# Mutating a minibinder against NAD(+) diphosphatase

The target was NAD(+) diphosphatase.

Target sequence: MIFIFRGDELLVRESGVDLPDGDTCAQVGVRFELMQQIWLTHDPQLRTTHVARDTVAPPGYAFRKLRALLSELGERAPLAGRAFQIAEWVRTHRYCGVCATPMQHARHELCLQCPACGLHAYPRVSPAMMVLIKRGEHILLARHARYATARYTALAGFVEVGESIEDAVHREVEEEVGLRVRDLRYFGSQSWPFPHSLMIAFTAEYAGGDLRVQEDEITEARWFGPGEPLPDIPMRESIAGRLVRANLPPGMASD

Starting binder: MSRRGSAYRYYENEMRGYLRDNAEDLRDFFGSFSPSLLADFEVVLEAFERGDEVWFDLLFRLMLF

Co-folded model of the target and the binder:
């Protein structure tokens, strides 16, 4: 099973979304031995690469958007996401950032090496935070005021340079809703390979401040408590949907 | 989100070209889940086309669905 990307499109069979094997390589101008191994899988036949934007899909195959395939790939979705991140990293690290020399694949690890100055480049993983704030039997949910629908979710944002994940949680909570929190508890994480994010989700306890209502049509947030109707929330399969549903106030039922 | 943060700006710049070049594919993607997700994506596109600075905040929140 090999992963061949044209931009953000994955080469799959036209029916059943099956991945090609090594026999397809020649049809798209790829040498199997030059493809990057997908490390941490213990299978050296699992490989990934990118092809030119003008590459034509072989008969019986199509290039399809990876984002559209993730639900159809089922248990293979994490592997496909990893494959994409590796292919994108290789595509964007062809030359040394110190001396501009063409980079070479390391023989025994997932690394690009500069043969001239010795720079090592490794794949990038960029953290993002998500937090569900709890206050007694209430939870804080937010929506974007401009949406056509009243879809509510947990707060989320990116970790900025020099921050811990906890620092980003505190900063985003203060910025978005004007609150302070304590007792951050890890809930779970989800790889988001567009292009190399890691979403890290927490619950936190309200610890002070007054909820600021955004009047500029960006963020609307409110407390949801026991017996209230559940608003529209993210899908059960997403980390946001799982976080909210694991922490619903008594008497709220997911629909 | 800190719209002046470098992480935000990085992802905004990555997604600007993508959204410009792939709007129809994204309509199909969100529409395949529900008319309401498609309606929210149309709001994202309207903000993007107007040059409204919050377009990426809108897109990011939608991608959490």
């Amino acid at each position: 099973m090999i992963f061949i990307f044209r931009g953000d499109e994955l080469l799959v069979r036209e029916s059943g979304v099956d991945l090609p094997d090594g026999d397809t390589c020649a049809q798209v101008g790829v040498r199997f031995e030059l493809m990057q191994q997908i490390w941490l899988t213990h299978d050296p036949q699992l490989r990934t690469t990118h092809v030119a934007r003008d590459t034509v899909a072989p008969p019986g195959y199509a290039f399809r958007k990876l984002r559209a395939l993730l639900s159809e790939l089922g248990e293979r979705a994490p592997l496909a996401g990893r494959a994409f991140q590796i292919a994108e990293w290789v595509r964007t690290h062809r030359y040394c950032g110190v001396c501009a020399t063409p980079m070479q694949h390391a023989r025994h690890e997932l690394c690009l090496q500069c043969p001239a100055c010795g720079l090592h480049a490794y794949p990038r993983v960029s953290p993002a935070m998500m937090v569900l704030i709890k206050r007694g039997e209430h939870i804080l949910l937010a929506r974007h005021a401009r949406y056509a629908t009243a879809r509510y979710t947990a707060l989320a944002g990116f970790v900025e340079v020099g921050e811990s994940i906890e620092d980003a949680v505190h900063r985003e909570v203060e910025e978005e809703v004007g609150l302070r929190v304590r007792d951050l508890r890890y809930f779970g994480s989800q790889s988001w390979p567009f292009p190399h994010s890691l979403m890290i989700a927490f619950t936190a306890e309200y610890a002070g401040g007054d909820l600021r209502v955004q009047e500029d049509e960006i963020t609307e947030a409110r407390w949801f408590g026991p017996g209230e109707p559940l608003p529209d929330i993210p899908m059960r399969e997403s980390i946001a949907g799982r976080l909210v549903r694991a922490n619903l106030p008594p008497g709220m039922a997911s629909d | 989100m800190s719209r002046r943060g470098s992480a935000y700006r990085y992802y905004e710049n990555e997604m600007r070209g993508y959204l410009r070049d792939n709007a129809e594919d994204l309509r199909d993607f969100f529409g395949s889940f529900s008319p309401s997700l498609l309606a929210d994506f149309e709001v994202v596109l309207e903000a993007f086309e107007r040059g409204d600075e919050v377009w990426f905040d809108l897109l990011f929140r939608l991608m959490l669905f």

All structures and binding outcomes here were predicted by computer rather than measured.

## Mutant 1: S6G, F56L, L58Y

Taken as a set, S6G, F56L and L58Y appeared to disfavor predicted binding strongly. In the starting binder, Ser6 hydrogen-bonded to target Glu160. On binder helix 3, Phe56 rested against target Phe158, and Leu58 against target His144 and Tyr147. The mutant could not be placed reliably, so its contacts offered no explanation. The starting design remained the incumbent, the best design so far.

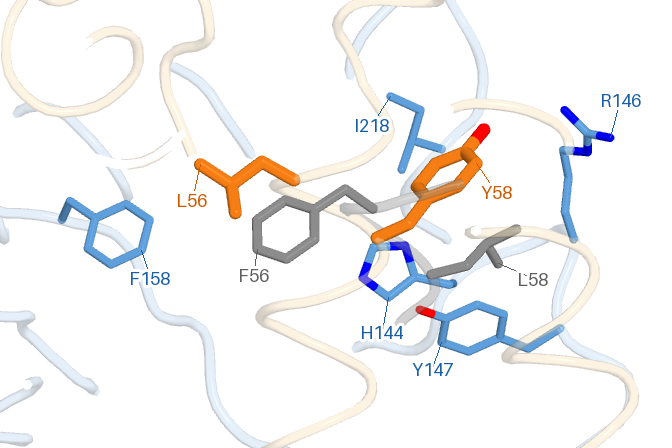
L58Y and F56L near target His144, Tyr147 and Phe158, with old side chains gray, new ones orange and target residues blue. The close-ups each come from a single predicted structure, whose polar contacts are dashed; the text follows the consensus of the predictions, so the two can differ.

## Mutant 2: A7S, Y8S, L64F

With A7S, Y8S and L64F, predicted binding was greatly diminished. Ala7 and Tyr8 of binder helix 1 had both touched target Phe158, while binder Leu64 met target Met130. Serines may have covered the phenylalanine ring poorly, but no dependable complex emerged to support that inference. The mutations were dropped.

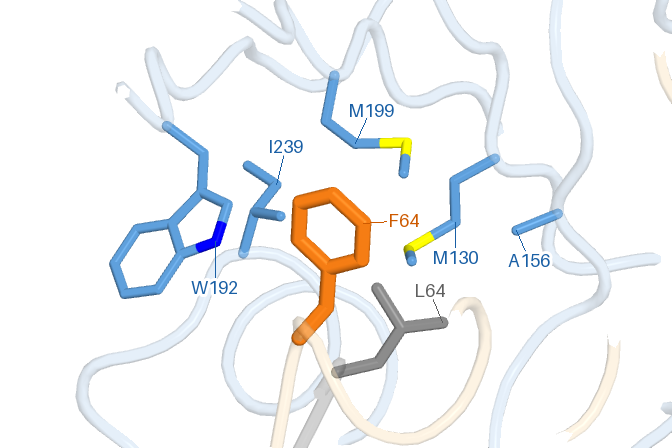
L64F among target Met130, Trp192 and Met199.

## Mutant 3: Y10E, Y11M, F65Y

The combination Y10E, Y11M and F65Y was predicted to be affinity-enhancing and became the incumbent. On helix 1, binder Tyr10 had lain against target Pro195 and His196; Glu10 instead formed a salt bridge with target Arg124, as did the binder's unchanged Glu14. Binder Met11 gave up the tyrosine's hydrogen bond to target Ser197 but fitted among target Ser126, Phe158, Pro195 and His196.

At the binder's C-terminus, Tyr65 kept the backbone hydrogen bond to target Met235, added one to the backbone of target Asp232, and lay alongside target Arg151, Ile233 and Pro234. Charge pairing and improved fit were both plausible contributors.

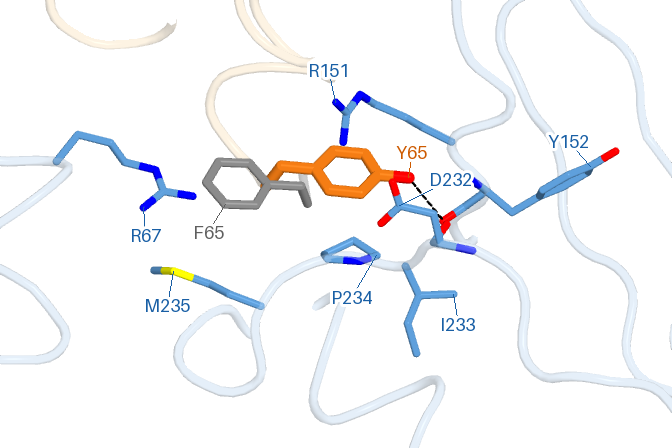
F65Y beside target Arg151 and Asp232 through Met235.

## Mutant 4: S6R, M11Y, Y65F

Once S6R, M11Y and Y65F were introduced, the modelled interaction weakened sharply. Two mutations restored starting residues, and the third put a long, positive side chain where the binder's backbone had bonded to target Glu160. The resulting binding geometry was too uncertain to interpret, and the incumbent stayed.

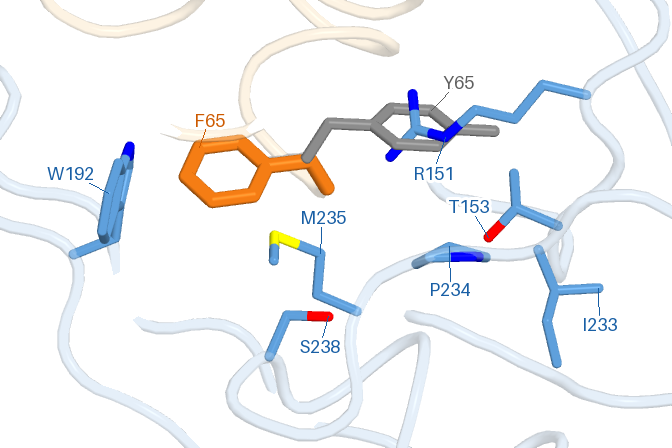
Y65F near target Arg151, Ile233, Pro234 and Met235.

## Mutant 5: G5S, F29M

Together, G5S and F29M appeared to favor predicted binding, and both were carried forward. In the binder's N-terminal loop, Gly5 had only grazed target Glu160, whereas Ser5 hydrogen-bonded to it. Nearby, binder Arg3 gained a salt bridge to target Glu217. On helix 1, Met29 touched the same target residues as Phe29 had: Lys65, Arg67 and Ala68. The loop's new polar contacts may have helped, though a better fit by flexible methionine could not be excluded.

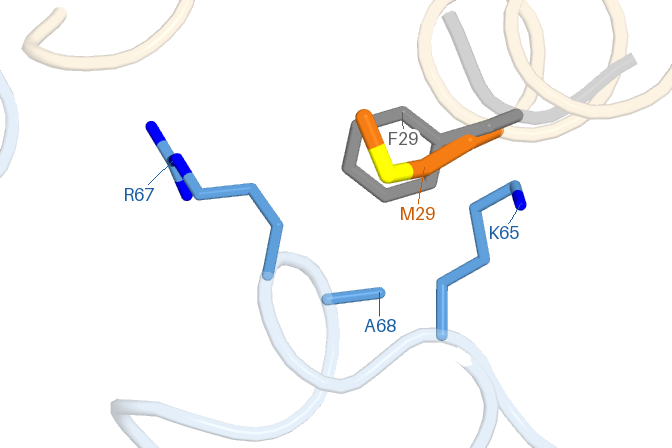
F29M against target Lys65, Arg67 and Ala68.

## Mutant 6: E10Y, M11Y, Y65F

Under the reversions E10Y, M11Y and Y65F, computed binding fell steeply, and the incumbent held. Binder Tyr10 offered target Arg124 a hydrogen bond in place of a salt bridge, and binder Glu14 lost its bridge too. Binder Tyr11 kept methionine's neighbors and bonded to target Ser126, while binder Phe65 lost the hydrogen bonds to target Asp232 and Ile233. This reinforced the value of Glu10, Met11 and Tyr65 as a group without separating their contributions.

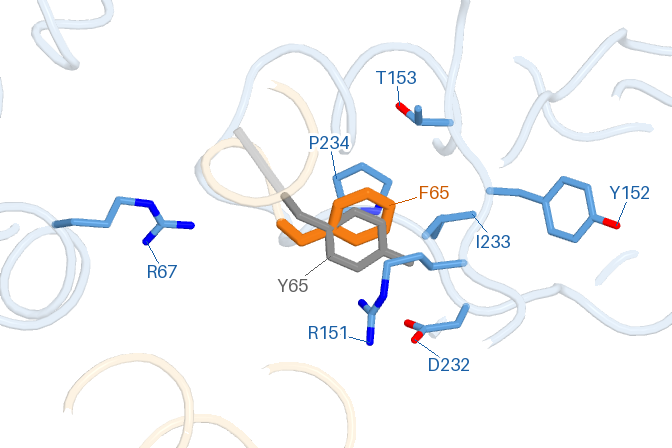
Y65F with target Arg151, Asp232, Ile233 and Pro234.

## Mutant 7: Y8R, L58V, L64M

The set Y8R, L58V and L64M was classed as affinity-reducing in the prediction and was not kept. Binder Arg8 still touched target Phe158, though without an aromatic ring. On helix 3, Val58 retained target His144 but lost leucine's contacts with target Arg146 and Tyr147. Binder Met64 exchanged target Ala240 for Met130 and lost a backbone hydrogen bond to target Ser238. A poorer seating of helix 3 was one possible cause.

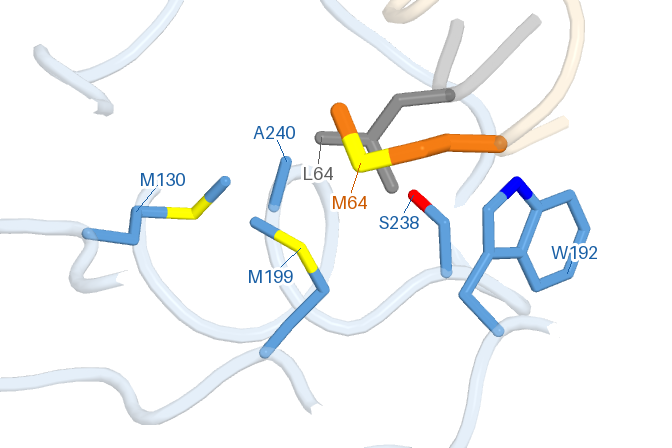
L64M amid target Met130, Trp192, Met199, Ser238 and Ala240.

## Mutant 8: L58F, R61K, Y65Q

After L58F, R61K and Y65Q were introduced, the predicted interaction weakened, leaving the incumbent in place. Binder Phe58 preserved leucine's contacts and also reached target Ile218. Binder Lys61 stayed against target His144 but lacked arginine's salt bridge to target Glu176. Binder Gln65 held the backbone bond to target Met235 yet let go of Asp232 and Ile233. The losses at binder positions 61 and 65 seemed the likelier causes.

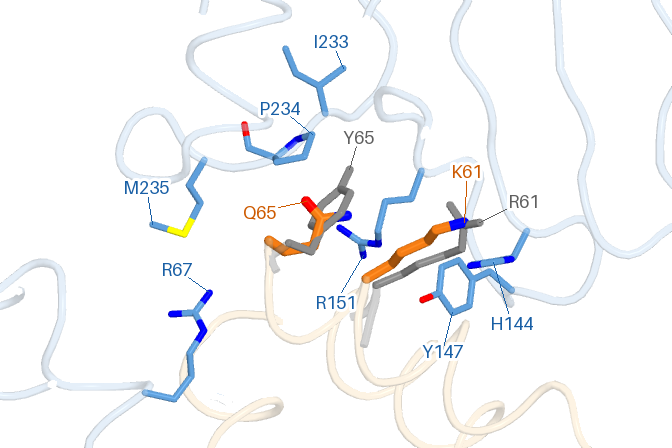
Y65Q and R61K near target His144, Arg151, Pro234 and Met235.

## Mutant 9: M1F, Y18E, L64H

Taken jointly, M1F, Y18E and L64H appeared to disfavor modelled binding heavily and were discarded. Binder Phe1 spread over target Ala156 through Phe158 but lost a backbone bond to target Glu217. On helix 1, Tyr18 had hydrogen-bonded to target Asp8; Glu18 placed a negative charge beside it, although it also paired with target Lys65. Binder His64 bonded to target Trp192 but brought a polar ring into largely nonpolar surroundings. Charge repulsion and the cost of burying histidine may have outweighed the new bonds.

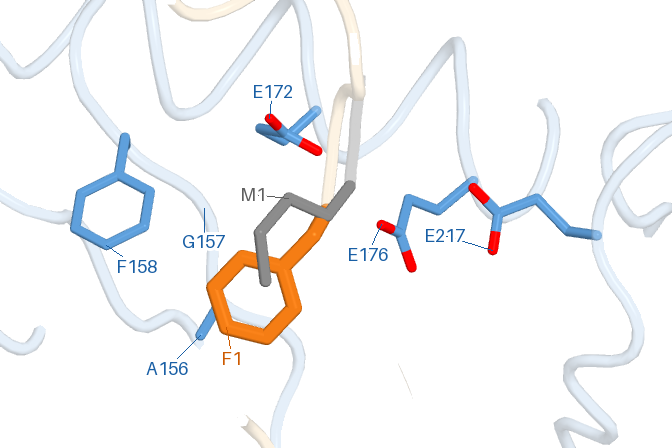
M1F beside target Ala156, Gly157, Phe158 and Glu176.

## Mutant 10: S2Y, Y65W

With S2Y and Y65W, predicted binding was roughly preserved, and the incumbent was retained. Binder Ser2 had made only glancing contacts, while Tyr2 leaned on target Glu160 and Glu175. Binder Trp65 covered the same surface as tyrosine without the hydrogen bonds to target Asp232 and Ile233. A large aromatic ring may therefore have sufficed there, unless Tyr2 offset a loss.

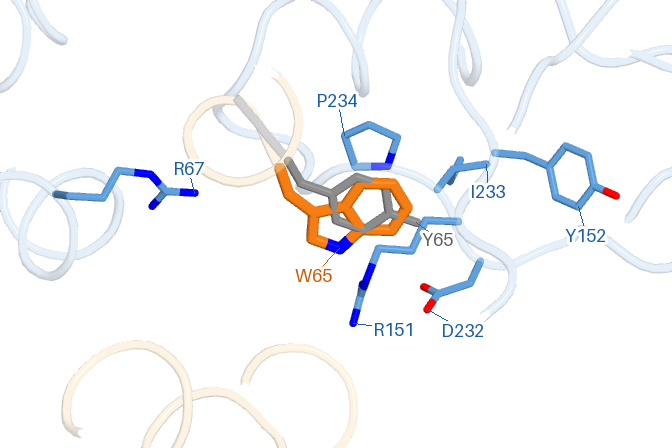
Y65W alongside target Arg151, Asp232, Ile233 and Pro234.

## Mutant 11: E14R, F33L, F60L

The trio E14R, F33L and F60L was predicted to be strongly affinity-reducing and was set aside. Binder Glu14 had engaged target Arg124 and His196; Arg14 instead paired with target Glu88, close to the like charge of target Arg91. Binder Leu33 lost phenylalanine's contact with target Ala68, and binder Leu60 kept target Phe158 but no longer reached Met199. Both the charge reversal and the smaller side chains could have contributed.

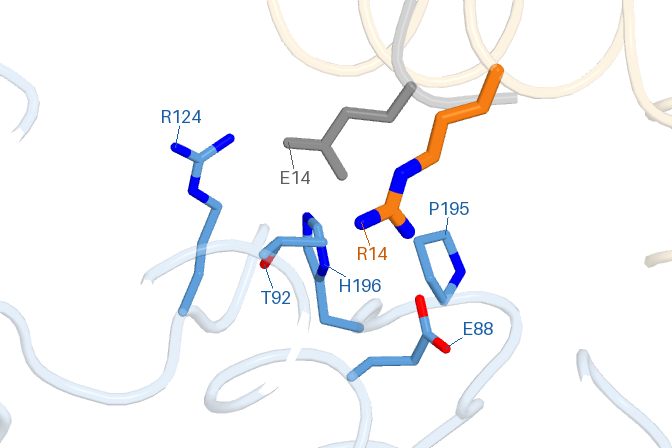
E14R with target Glu88, Arg124, Pro195 and His196.

## Mutant 12: E14R, A39V, V54P

Once E14R, A39V and V54P were in place, the computed interaction weakened, and the incumbent stood. Binder Arg14 kept a hydrogen bond to target His196 this time, but again lacked the bridge to target Arg124. Binder Val39, like alanine, merely brushed target Ala148, and binder Pro54 kept valine's contact with target Ile218. The recurring loss pointed toward position 14, though proline might also have disturbed helix 3.

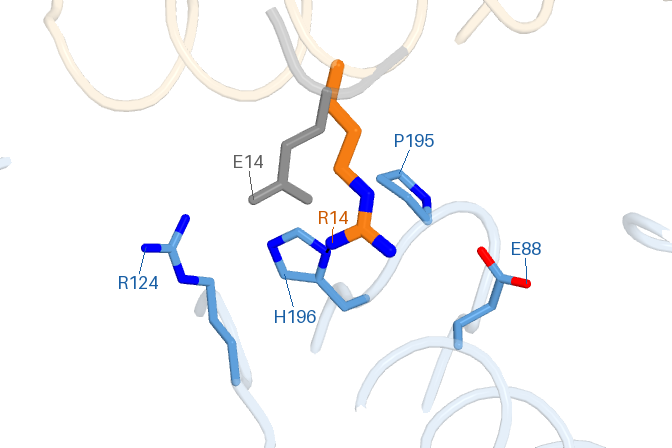
E14R near target Arg124, Pro195 and His196.

## Mutant 13: S2N, D25E

As a pair, S2N and D25E appeared neutral for predicted binding and were not adopted. Binder Asn2 replaced serine's faint contacts with a hydrogen bond to target Glu160. On helix 1, the longer Glu25 stayed against target Lys65 and added a salt bridge to target Arg53. These polar contacts brought no clear gain, perhaps because they competed with water.

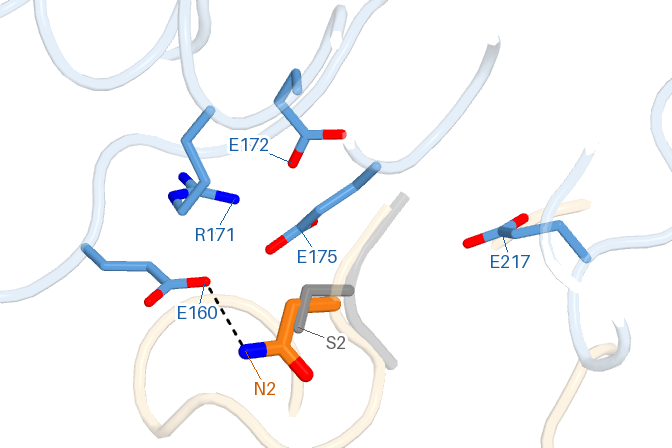
S2N among target Glu160, Arg171, Glu172 and Glu175.

## Mutant 14: P35D, L37F, L38R

With P35D, L37F and L38R, all on helix 2, predicted binding was enhanced, and this mutant became the incumbent. Binder Phe37 lay against target Arg151, as leucine had, while positions 35 and 38 had no lasting target contact before or after. Elsewhere, binder Phe33 gained target Arg67, and binder Arg3 lost its bridge to target Glu217. An aromatic ring can interact favorably with arginine, and charged residues can suit an exposed helix face, but the contacts alone did not explain the gain.

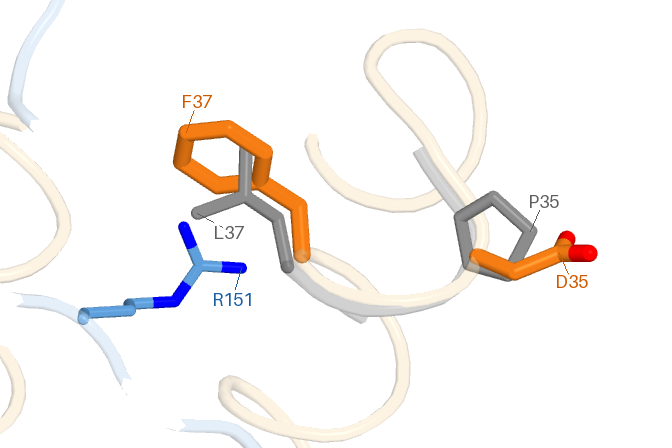
L37F and P35D with target Arg151.

## Mutant 15: L58G, L62M

The pair L58G and L62M was computed to be affinity-reducing, so the incumbent stayed. Binder Gly58 preserved the backbone bond to target Tyr147 but had no side chain to cover target His144, Arg146 and Tyr147. Binder Met62 touched that tyrosine, yet lost leucine's backbone bond to it and the contact with target Arg151. Lost packing and glycine's tendency to loosen helices were reasonable explanations.

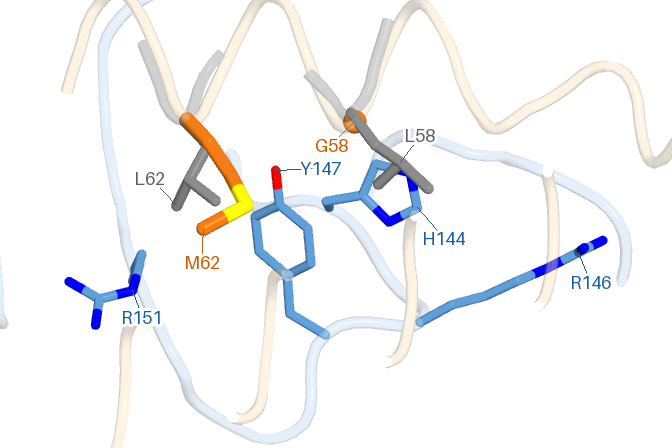
L58G and L62M beside target His144, Arg146, Tyr147 and Arg151.

## Mutant 16: M11Y, F33E

When M11Y and F33E were introduced, the predicted interaction weakened greatly, and neither was kept. Binder Tyr11 again added a hydrogen bond to target Ser126. Binder Glu33 formed a salt bridge with target Arg67 but surrendered the ring's packing against Arg67 and Ala68. Nonpolar fit seemed to matter more here than new polar bonds. Every return to Tyr11 had fared badly, though always alongside other mutations.

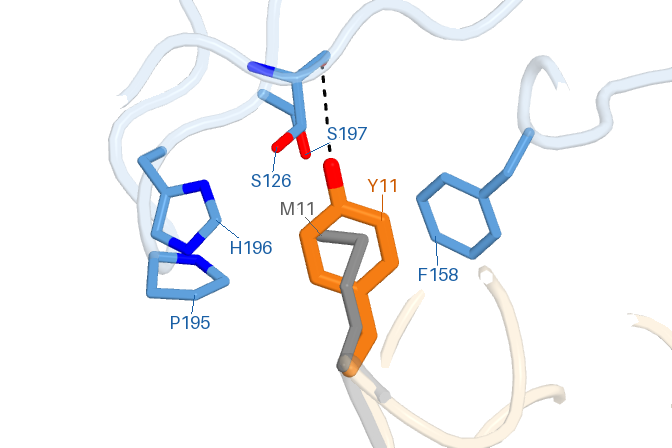
M11Y among target Ser126, Phe158, Pro195 and His196.

## Mutant 17: R4S, R50S

Taken together, R4S and R50S appeared binding-neutral in the prediction, and the incumbent was unchanged. Binder loop position 4 did not consistently engage the target with either residue. On helix 2, Ser50 removed a positive charge near target Arg146 and made no replacement contact, suggesting that the repulsion had cost little.

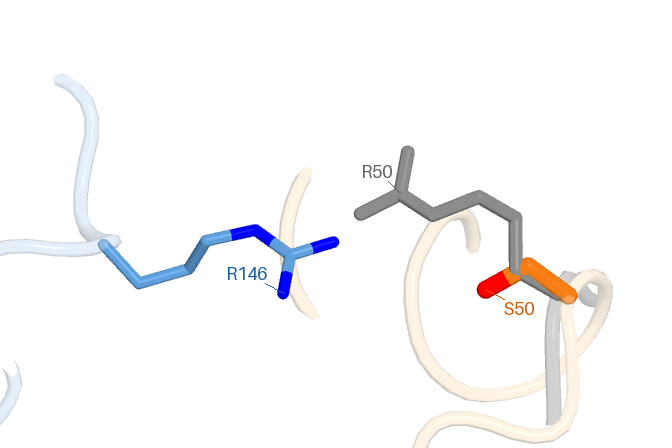
R50S near target Arg146.

## Mutant 18: E14K, F56L

With E14K and F56L, modelled binding was severely diminished, and both were rejected. Binder Lys14 still bonded to target His196 but confronted target Arg124 with a like charge where there had been a salt bridge. Binder Leu56 lost phenylalanine's contact with target Phe158, and binder Met11 slipped from target Ser126 and His196. Either mutation could have been responsible, since both positions had changed in earlier unfavorable mutants.

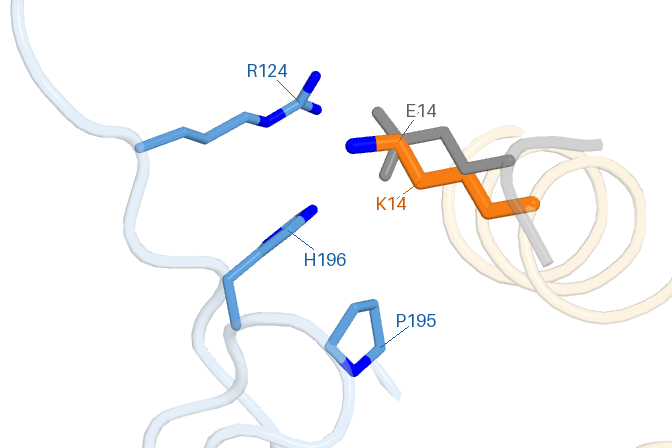
E14K beside target Arg124, Pro195 and His196.

## The final design

Mutant 14 was the best overall, with predicted binding far better than that of the starting binder. It carried G5S, Y10E, Y11M, F29M, P35D, L37F, L38R and F65Y.

Final binder: MSRRSSAYREMENEMRGYLRDNAEDLRDMFGSFSDSFRADFEVVLEAFERGDEVWFDLLFRLMLY

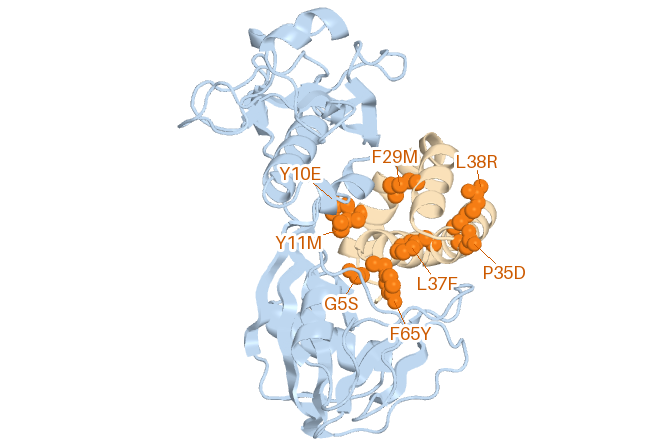
The final complex, with the target pale blue, the binder pale orange and side chains differing from the start as orange spheres.

## What this target wants from a binder

Because mutations came in groups, individual preferences remained inferences. On binder helix 1, the predictions favored glutamates at 10 and 14 facing target Arg124, methionine at 11 beside target Phe158 and Pro195, tyrosine at 18 by target Asp8, and nonpolar bulk at 29 and 33 against target Arg67 and Ala68. On helix 2, the best design set Phe37 and the never-mutated Asp40 against target Arg151.

The predictions also favored aromatic binder residues at 8, 56 and 60 around target Phe158, leucine at 58 against target His144 and Tyr147, and leucine at 64 beside target Trp192. Binder position 65 suited tyrosine, or possibly tryptophan, along target Asp232 through Met235. Binder positions 2, 4, 25 and 50 tolerated the substitutions tried.

The changes to avoid in the binder, by these predictions, were positive charge at 14, negative charge at 18, tyrosine at 11, and smaller or more polar side chains at the main packing positions, even when they offered a new hydrogen bond or salt bridge.